Designing a nanobody against a tRNA-binding domain

A protein surface that mixes charged and nonpolar groups poses a double problem: a binder must cover the nonpolar parts without burying charges that have no partner. The site studied here, on the tRNA-binding domain of the phenylalanine–tRNA ligase beta subunit from Thermotoga maritima, was such a surface.

The target sequence was FNVSGEIITARVIERFDHPASEKLIVCKVDTGKRIYTVITADKTVNEGDYVILALEGATLNNGLKIEPREFKGVISEGMLCSLEELGLEEKSDRVYRFPDPVELGVNVV

The starting nanobody was DVQLVESGGGLVQAGGSLRLSCAASGFTFSDHEMYWGRQAPGKGREWVSGINPSGSKTYYASSVKGRFTISRDNAKNTLYLQMNNLKPEDTALYYCATDDDSSGQPGYWKEYWGQGTQVTVSS

Structure prediction before any mutation:
Amino acid sequence: FNVSGEIITARVIERFDHPASEKLIVCKVDTGKRIYTVITADKTVNEGDYVILALEGATLNNGLKIEPREFKGVISEGMLCSLEELGLEEKSDRVYRFPDPVELGVNVV
Amino acid sequence: DVQLVESGGGLVQAGGSLRLSCAASGFTFSDHEMYWGRQAPGKGREWVSGINPSGSKTYYASSVKGRFTISRDNAKNTLYLQMNNLKPEDTALYYCATDDDSSGQPGYWKEYWGQGTQVTVSS
Repeated sequence: FNVSGEIITARVIERFDHPASEKLIVCKVDTGKRIYTVITADKTVNEGDYVILALEGATLNNGLKIEPREFKGVISEGMLCSLEELGLEEKSDRVYRFPDPVELGVNVV
Repeated sequence: DVQLVESGGGLVQAGGSLRLSCAASGFTFSDHEMYWGRQAPGKGREWVSGINPSGSKTYYASSVKGRFTISRDNAKNTLYLQMNNLKPEDTALYYCATDDDSSGQPGYWKEYWGQGTQVTVSS
């Protein structure tokens, strides 16, 4: 794998429209230990989805290093991963969702 | 190639006004959200204001709301920022920006930024 760092299972517990962008949503994402604010452009992500969250310090397959970032006035504390970013598919344009509930806070790398 | 060229910065006394312009090329301007950011010396870049593709919705950071007005002219591919009642804390390099959402990644997108135009507000 070309990925490293804290990349863990999590659950979306809230989603709402970004206050300053028509293309972004803001998610509250629960890792079992802490709730993070995370922004994504994938508007198909919904409350109850089980997702893969990359946290500060993680390095993804494309070489992106995850740091907290401001997106149009809102701080995003991590990234909801697609399979492409994990190196499991060559192309994926959607946030990965587990088909069944999974234990939260489990490192997937 | 995406190109964003800011102009209109300068030195102004507190309480004064400036109007910034951003000439855009290399993409379909009318299809993109546009925004202004700024960077004070020794600090990170911060978002200031945004506008949707049609210009019908505008957004402002709390620090500038009521003082700054963002607008766009899609026929001229130009983004504007009218800055009124300027304060010394508004001193910064101001950048015009847009996102490149052609990457196809939901959690990552490339940002395009201009070179910036300096605004200096004296007390």

All structures and changes in binding were computed by a model, not measured. Numbering ran sequentially along each chain and followed no antibody scheme.

Initially, nanobody Glu33, Lys57 and Asp99 met a charged patch formed by target Glu22, Lys23 and Lys72, while the CDR3 loop reached across to target Leu64 and Glu84. Each step mutated the baseline, the best nanobody so far, and only improvements were carried forward.

Gln105→Tyr/Tyr108→Val was predicted to be neutral. The new tyrosine gave up a hydrogen bond to target Glu84 for bonds to the target backbone at Arg94 and Val95, while valine only grazed target Leu64, where the old ring had rested. Gain and loss may have cancelled.

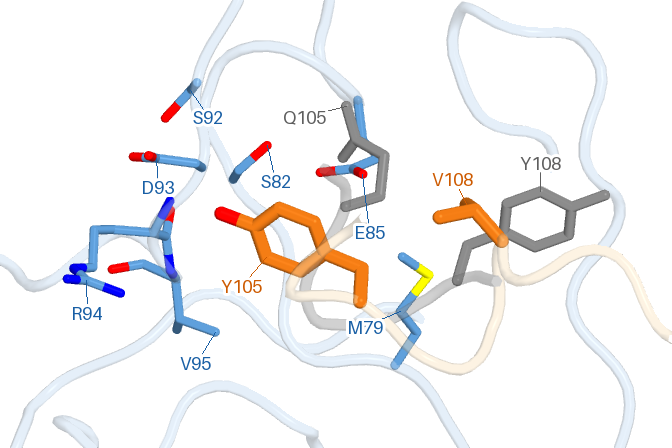
Gln105→Tyr/Tyr108→Val near target Met79, Arg94 and Val95, with old side chains gray, new ones orange and target residues blue. The close-ups each come from a single predicted structure, whose polar contacts are dashed; only those that persist from model to model count as bonds in the text.

Asp99→Leu/Tyr108→Lys underperformed in silico. Lysine paired with target Glu84 and Glu85, but leucine forfeited the aspartate's salt bridges to target Lys23 and Lys72, and nanobody Glu111 parted from target Arg69. The lost ion pairs perhaps outweighed the new ones.

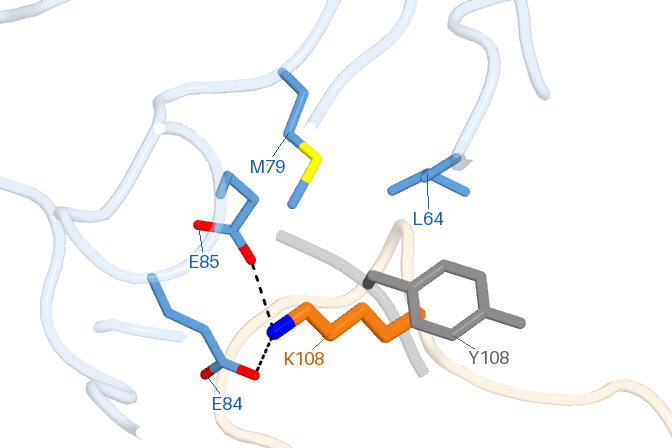
Tyr108→Lys beside target Leu64, Glu84 and Glu85.

With Tyr59→Lys/Tyr108→Phe, the nanobody was less likely to bind, by the model. Its Tyr59 had covered target Pro19 and Ala20, a nonpolar spot that presumably suited a ring better than a charge, but no reliable structure emerged to check this.

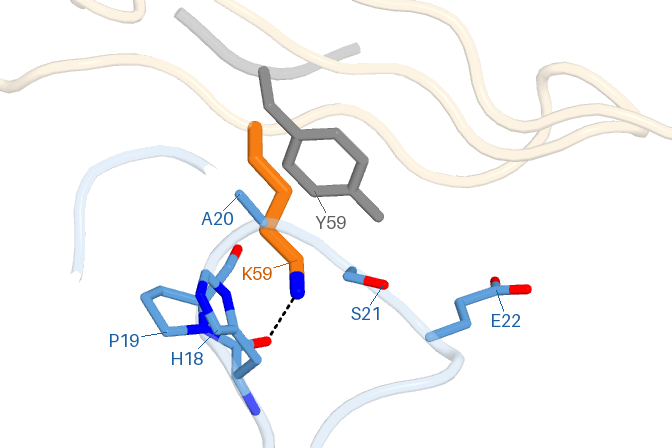
Tyr59→Lys with target Pro19 and Ala20.

Glu33→Leu/Gln105→Pro was predicted to be strongly deleterious. The complex could not be modelled with confidence, although neither replacement could have reproduced the old polar contacts, from the glutamate to target Ser21 and Lys72 and from the glutamine to target Glu84.

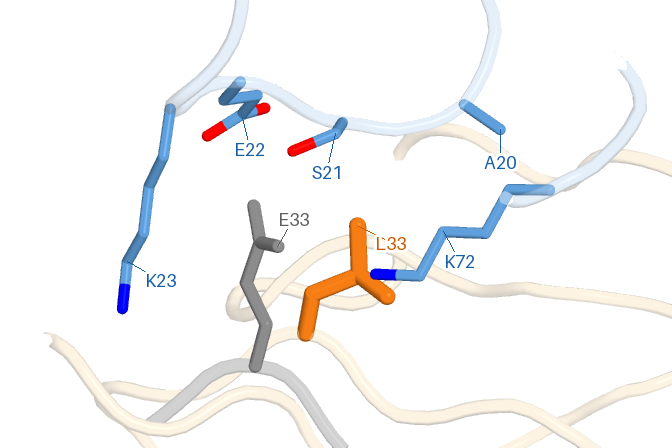
Glu33→Leu near target Ser21, Glu22 and Lys72.

Trp109→Val/Glu111→Tyr was predicted to destabilize the complex. Tryptophan had spanned target Leu24, Ala41 and Phe71, of which valine reached only the last, and tyrosine lost the glutamate's salt bridge to target Arg69. The two losses may have added up.

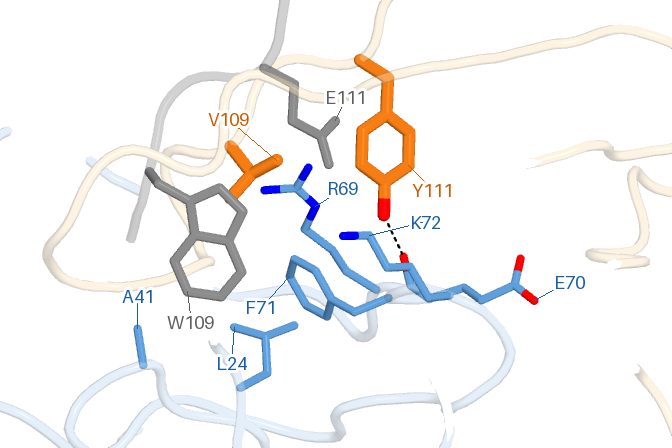
Trp109→Val/Glu111→Tyr with target Leu24, Arg69 and Phe71.

The step Tyr59→Gly/Asp99→Gly underperformed severely in silico. It removed both the ring lying on target Pro19 and Ala20 and the acid paired with target Lys23 and Lys72. The glycines may also have loosened the backbone, but the resulting structure was too uncertain to interpret.

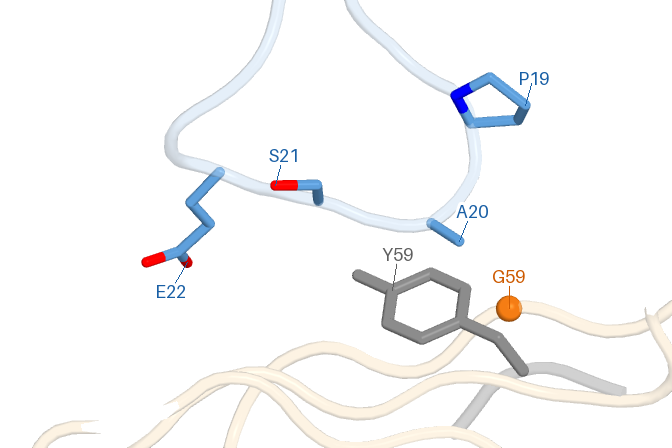
Tyr59→Gly beside target Pro19 and Ala20.

Gln105→His/Trp109→Thr left the nanobody about as likely to bind, by the model. Histidine hydrogen-bonded to target Glu85, and the threonine backbone to target Arg69. The tryptophan's packing disappeared, suggesting that it was dispensable here or offset by these bonds.

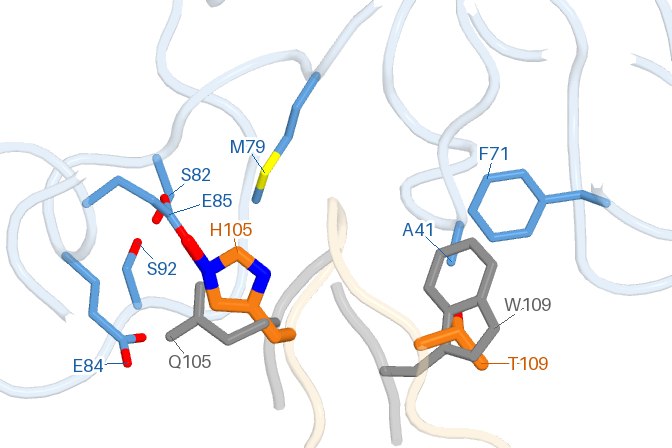
Gln105→His/Trp109→Thr near target Ala41, Phe71 and Glu85.

Gln105→Asn/Gly107→Pro matched the baseline in silico. Asparagine turned from target Glu84 to the target backbone at Ala41 and Asp42. Proline lay against target Leu64 and Met79, where glycine had offered little, yet the added contact brought no net predicted gain.

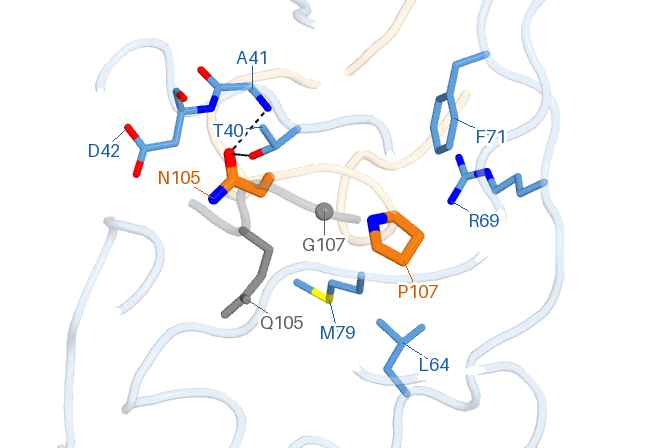
Gln105→Asn/Gly107→Pro near target Ala41, Asp42, Leu64 and Met79, with the old nanobody overlaid on the new pose.

The prediction for Lys57→Ser/Pro106→Glu was neutral. Serine lost the salt bridge to target Glu22, and glutamate bonded to target Asn62 while approaching the like charges of target Glu84 and Glu85. The nanobody shifted, and fresh contacts, including one from its Gln105 to target Thr40, may have compensated.

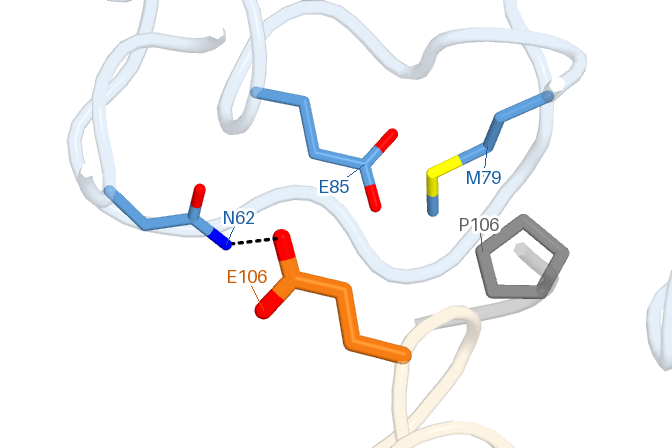
Pro106→Glu near target Asn62, Met79 and Glu85, with the old nanobody overlaid on the new pose.

Gln105→Tyr/Gly107→Tyr was predicted to be beneficial and became the baseline. Where glycine had scarcely reached the surface, nanobody Tyr107 nestled among target Ile66, Arg69, Phe71 and Met79 and bonded to the target backbone at Glu67 and Ser76. Nanobody Tyr105 again engaged the backbone of target Arg94 and Val95. Since that mutation had earlier belonged to a neutral pair, the ring at 107, offering both nonpolar surface and a hydroxyl, was the likelier contributor, though it was not tested alone.

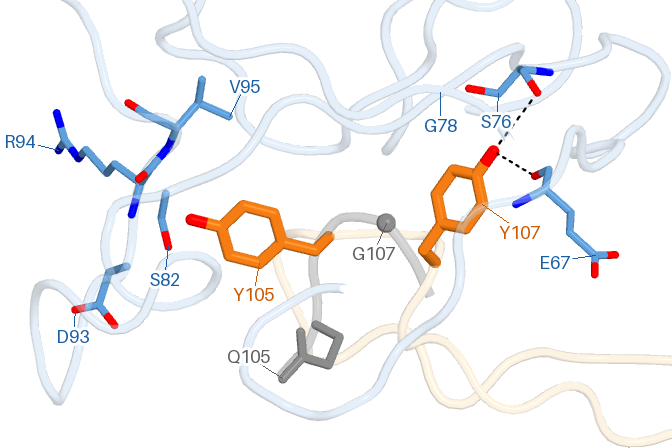
Gln105→Tyr/Gly107→Tyr near target Glu67, Ser76, Arg94 and Val95, with the old nanobody overlaid on the new pose.

Tyr107→Thr/Tyr108→Phe underperformed this baseline in silico. Of the old ring's partners, threonine retained only target Met79. Phenylalanine, lacking a hydroxyl, lost the hydrogen bonds that nanobody Tyr108 had been making to target Asn62 and Glu85, along with most of its packing. Either loss could have contributed.

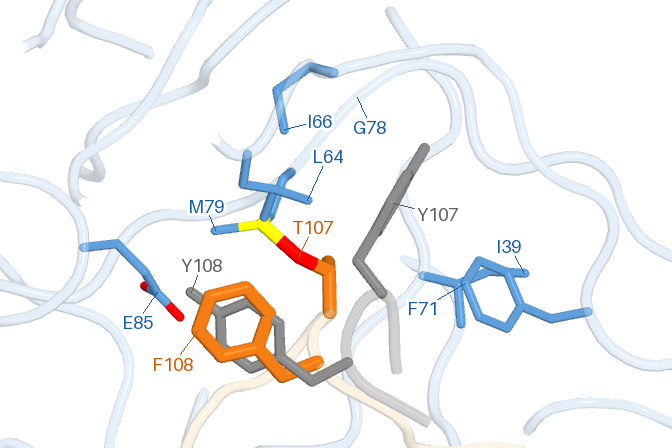
Tyr107→Thr/Tyr108→Phe with target Ile66, Phe71, Met79 and Glu85.

Tyr105→Asn/Tyr108→Arg was predicted to stabilize the complex, and both mutations were kept. Asparagine exchanged the tyrosine's bonds to the target backbone for one to target Glu85, with which arginine formed a salt bridge in place of a hydrogen bond. A donor and a cation plausibly suited this acidic edge, even though nanobody Glu33 lost its pairing with target Lys72.

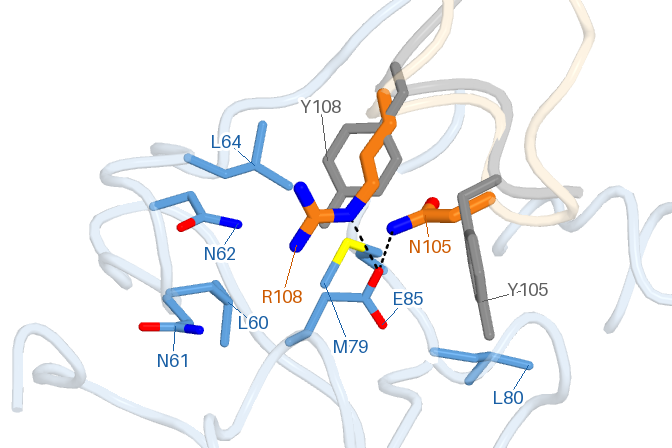
Tyr105→Asn/Tyr108→Arg beside target Leu64, Met79 and Glu85.

Asn105→Arg/Glu111→Tyr made no appreciable difference in silico. Arginine formed salt bridges to target Glu84, Glu85 and Asp93, while tyrosine merely leaned on target Arg69, formerly the glutamate's ionic partner. The new ion pairs may have done no more than repay that loss and the cost of shedding water.

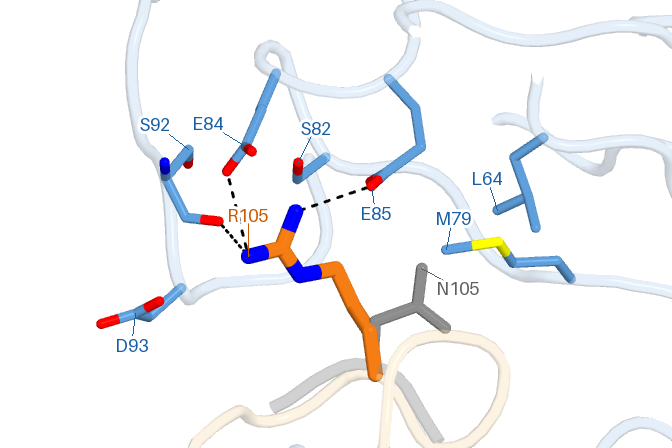
Asn105→Arg among target Glu84, Glu85 and Asp93.

Pro106→Tyr/Tyr107→Gln made the nanobody far less likely to bind, by the model. Proline had by then settled against target Leu24, Ile39, Ala41 and Phe71; its bulkier replacement added hydrogen bonds but left target Leu24 and Ala41. Glutamine lost the ring's contacts with target Phe71, Ser76 and Gly78. Apparently a tyrosine one position earlier could not stand in for the original pair.

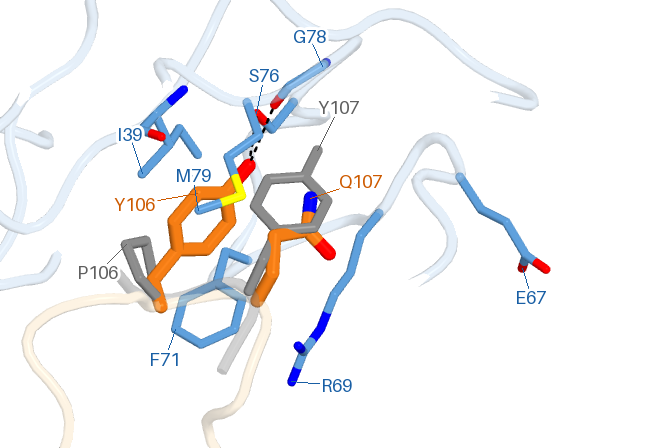
Pro106→Tyr/Tyr107→Gln with target Ile39, Phe71, Ser76 and Gly78.

Pro53→Ser/Asp101→Lys was predicted to be deleterious. The charge reversal replaced a salt bridge to target Lys23 with a probably unfavorable meeting of two lysines. Proline had made little contact, but may have shaped CDR2, since neighboring nanobody Asn52 lost its hydrogen bond to target Glu22.

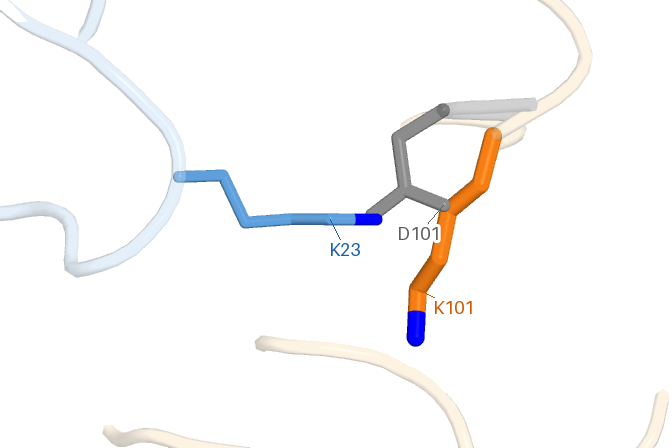
Asp101→Lys beside target Lys23.

Asp101→Glu/Gly104→Phe outperformed the baseline in silico and replaced it. Glutamate preserved the salt bridge to target Lys23. Phenylalanine kept glycine's backbone bonds to target Ala41 and Asp42 while adding packing against target Ser82, Asp93, Arg94 and Val95, and nanobody Glu33 regained target Lys72. Filling vacant space was a plausible cause, although the longer acid may also have helped.

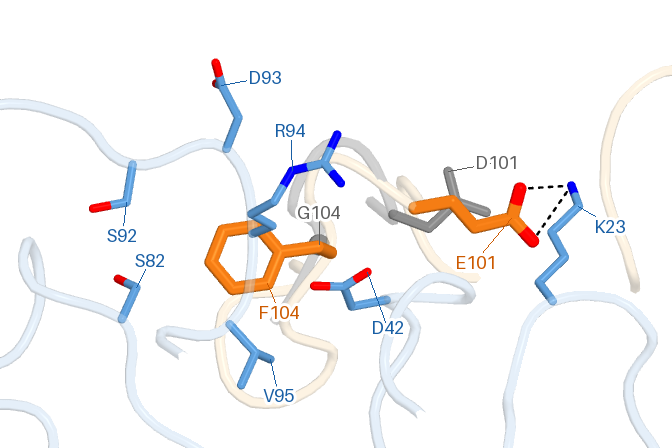
Asp101→Glu/Gly104→Phe near target Lys23, Asp42, Arg94 and Val95.

Glu33→Gln/Tyr59→Ile was predicted to destabilize the complex greatly. Glutamine still bonded to target Ser21 but could not form the salt bridge to target Lys72, while isoleucine still covered target Pro19 and Ala20. The lost charge may have mattered, but the contacts did not fully explain so large an effect.

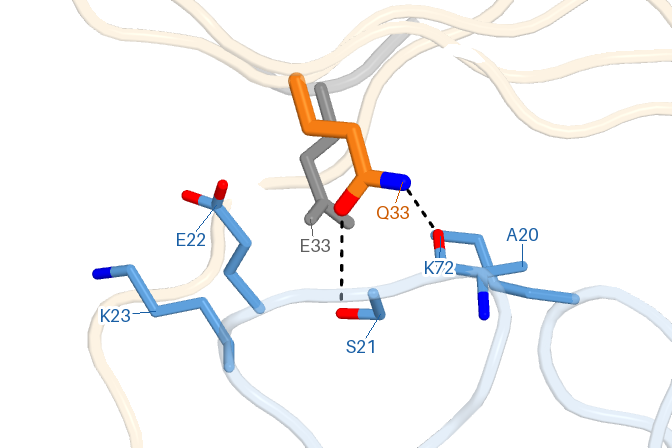
Glu33→Gln with target Ala20, Ser21 and Lys72.

After Phe104→Leu/Trp109→Tyr, binding was less likely, by the model. Leucine no longer reached target Ser82 or Val95, and tyrosine retained target Leu24 but not Ala41. The smaller side chains probably filled their sites less completely.

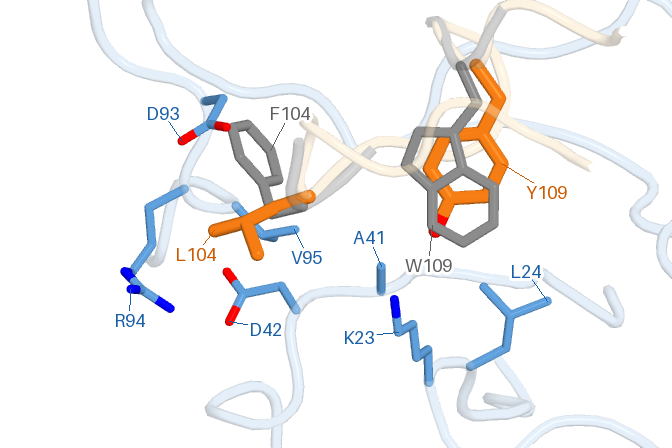
Phe104→Leu/Trp109→Tyr near target Leu24, Ala41 and Val95.

The best design overall carried Asp101→Glu/Gly104→Phe/Gln105→Asn/Gly107→Tyr/Tyr108→Arg. Its interface was confidently predicted, and it far outperformed the starting nanobody in silico.

Its sequence was DVQLVESGGGLVQAGGSLRLSCAASGFTFSDHEMYWGRQAPGKGREWVSGINPSGSKTYYASSVKGRFTISRDNAKNTLYLQMNNLKPEDTALYYCATDDESSFNPYRWKEYWGQGTQVTVSS

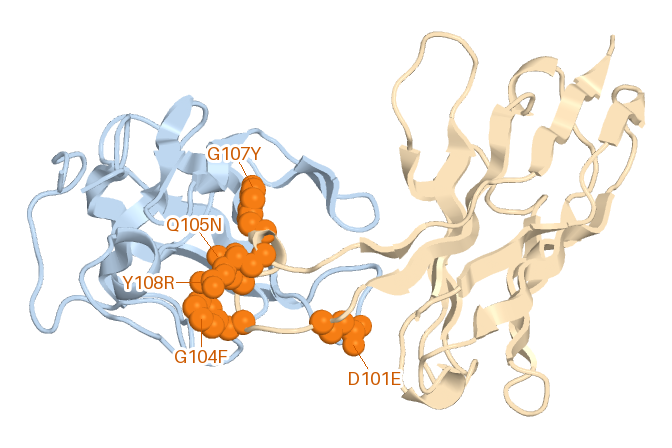
The final complex, with the target pale blue, the nanobody pale orange and side chains that differ from the start as orange spheres.

Taken together, and allowing that mutations always came in pairs, the predictions favored a closely packed CDR3 flanked by complementary charges. At its center they favored phenylalanine at nanobody position 104, against target Asp93 to Val95; compact proline at 106, against target Leu24 and Ile39; and tyrosine at 107, between target Phe71 and Met79. Around these they favored acids at nanobody positions 33, 99 and 101 facing target Lys23 and Lys72, a hydrogen-bond donor at 105 with arginine at 108 facing target Glu84 and Glu85, and tyrosine at 59 over target Pro19 and Ala20. Nanobody position 105 accepted varied side chains, and the evidence at 109 was mixed. The predictions argued against neutralizing or reversing those acids, replacing the tyrosine at 59, or shrinking the rings at 104 and 107.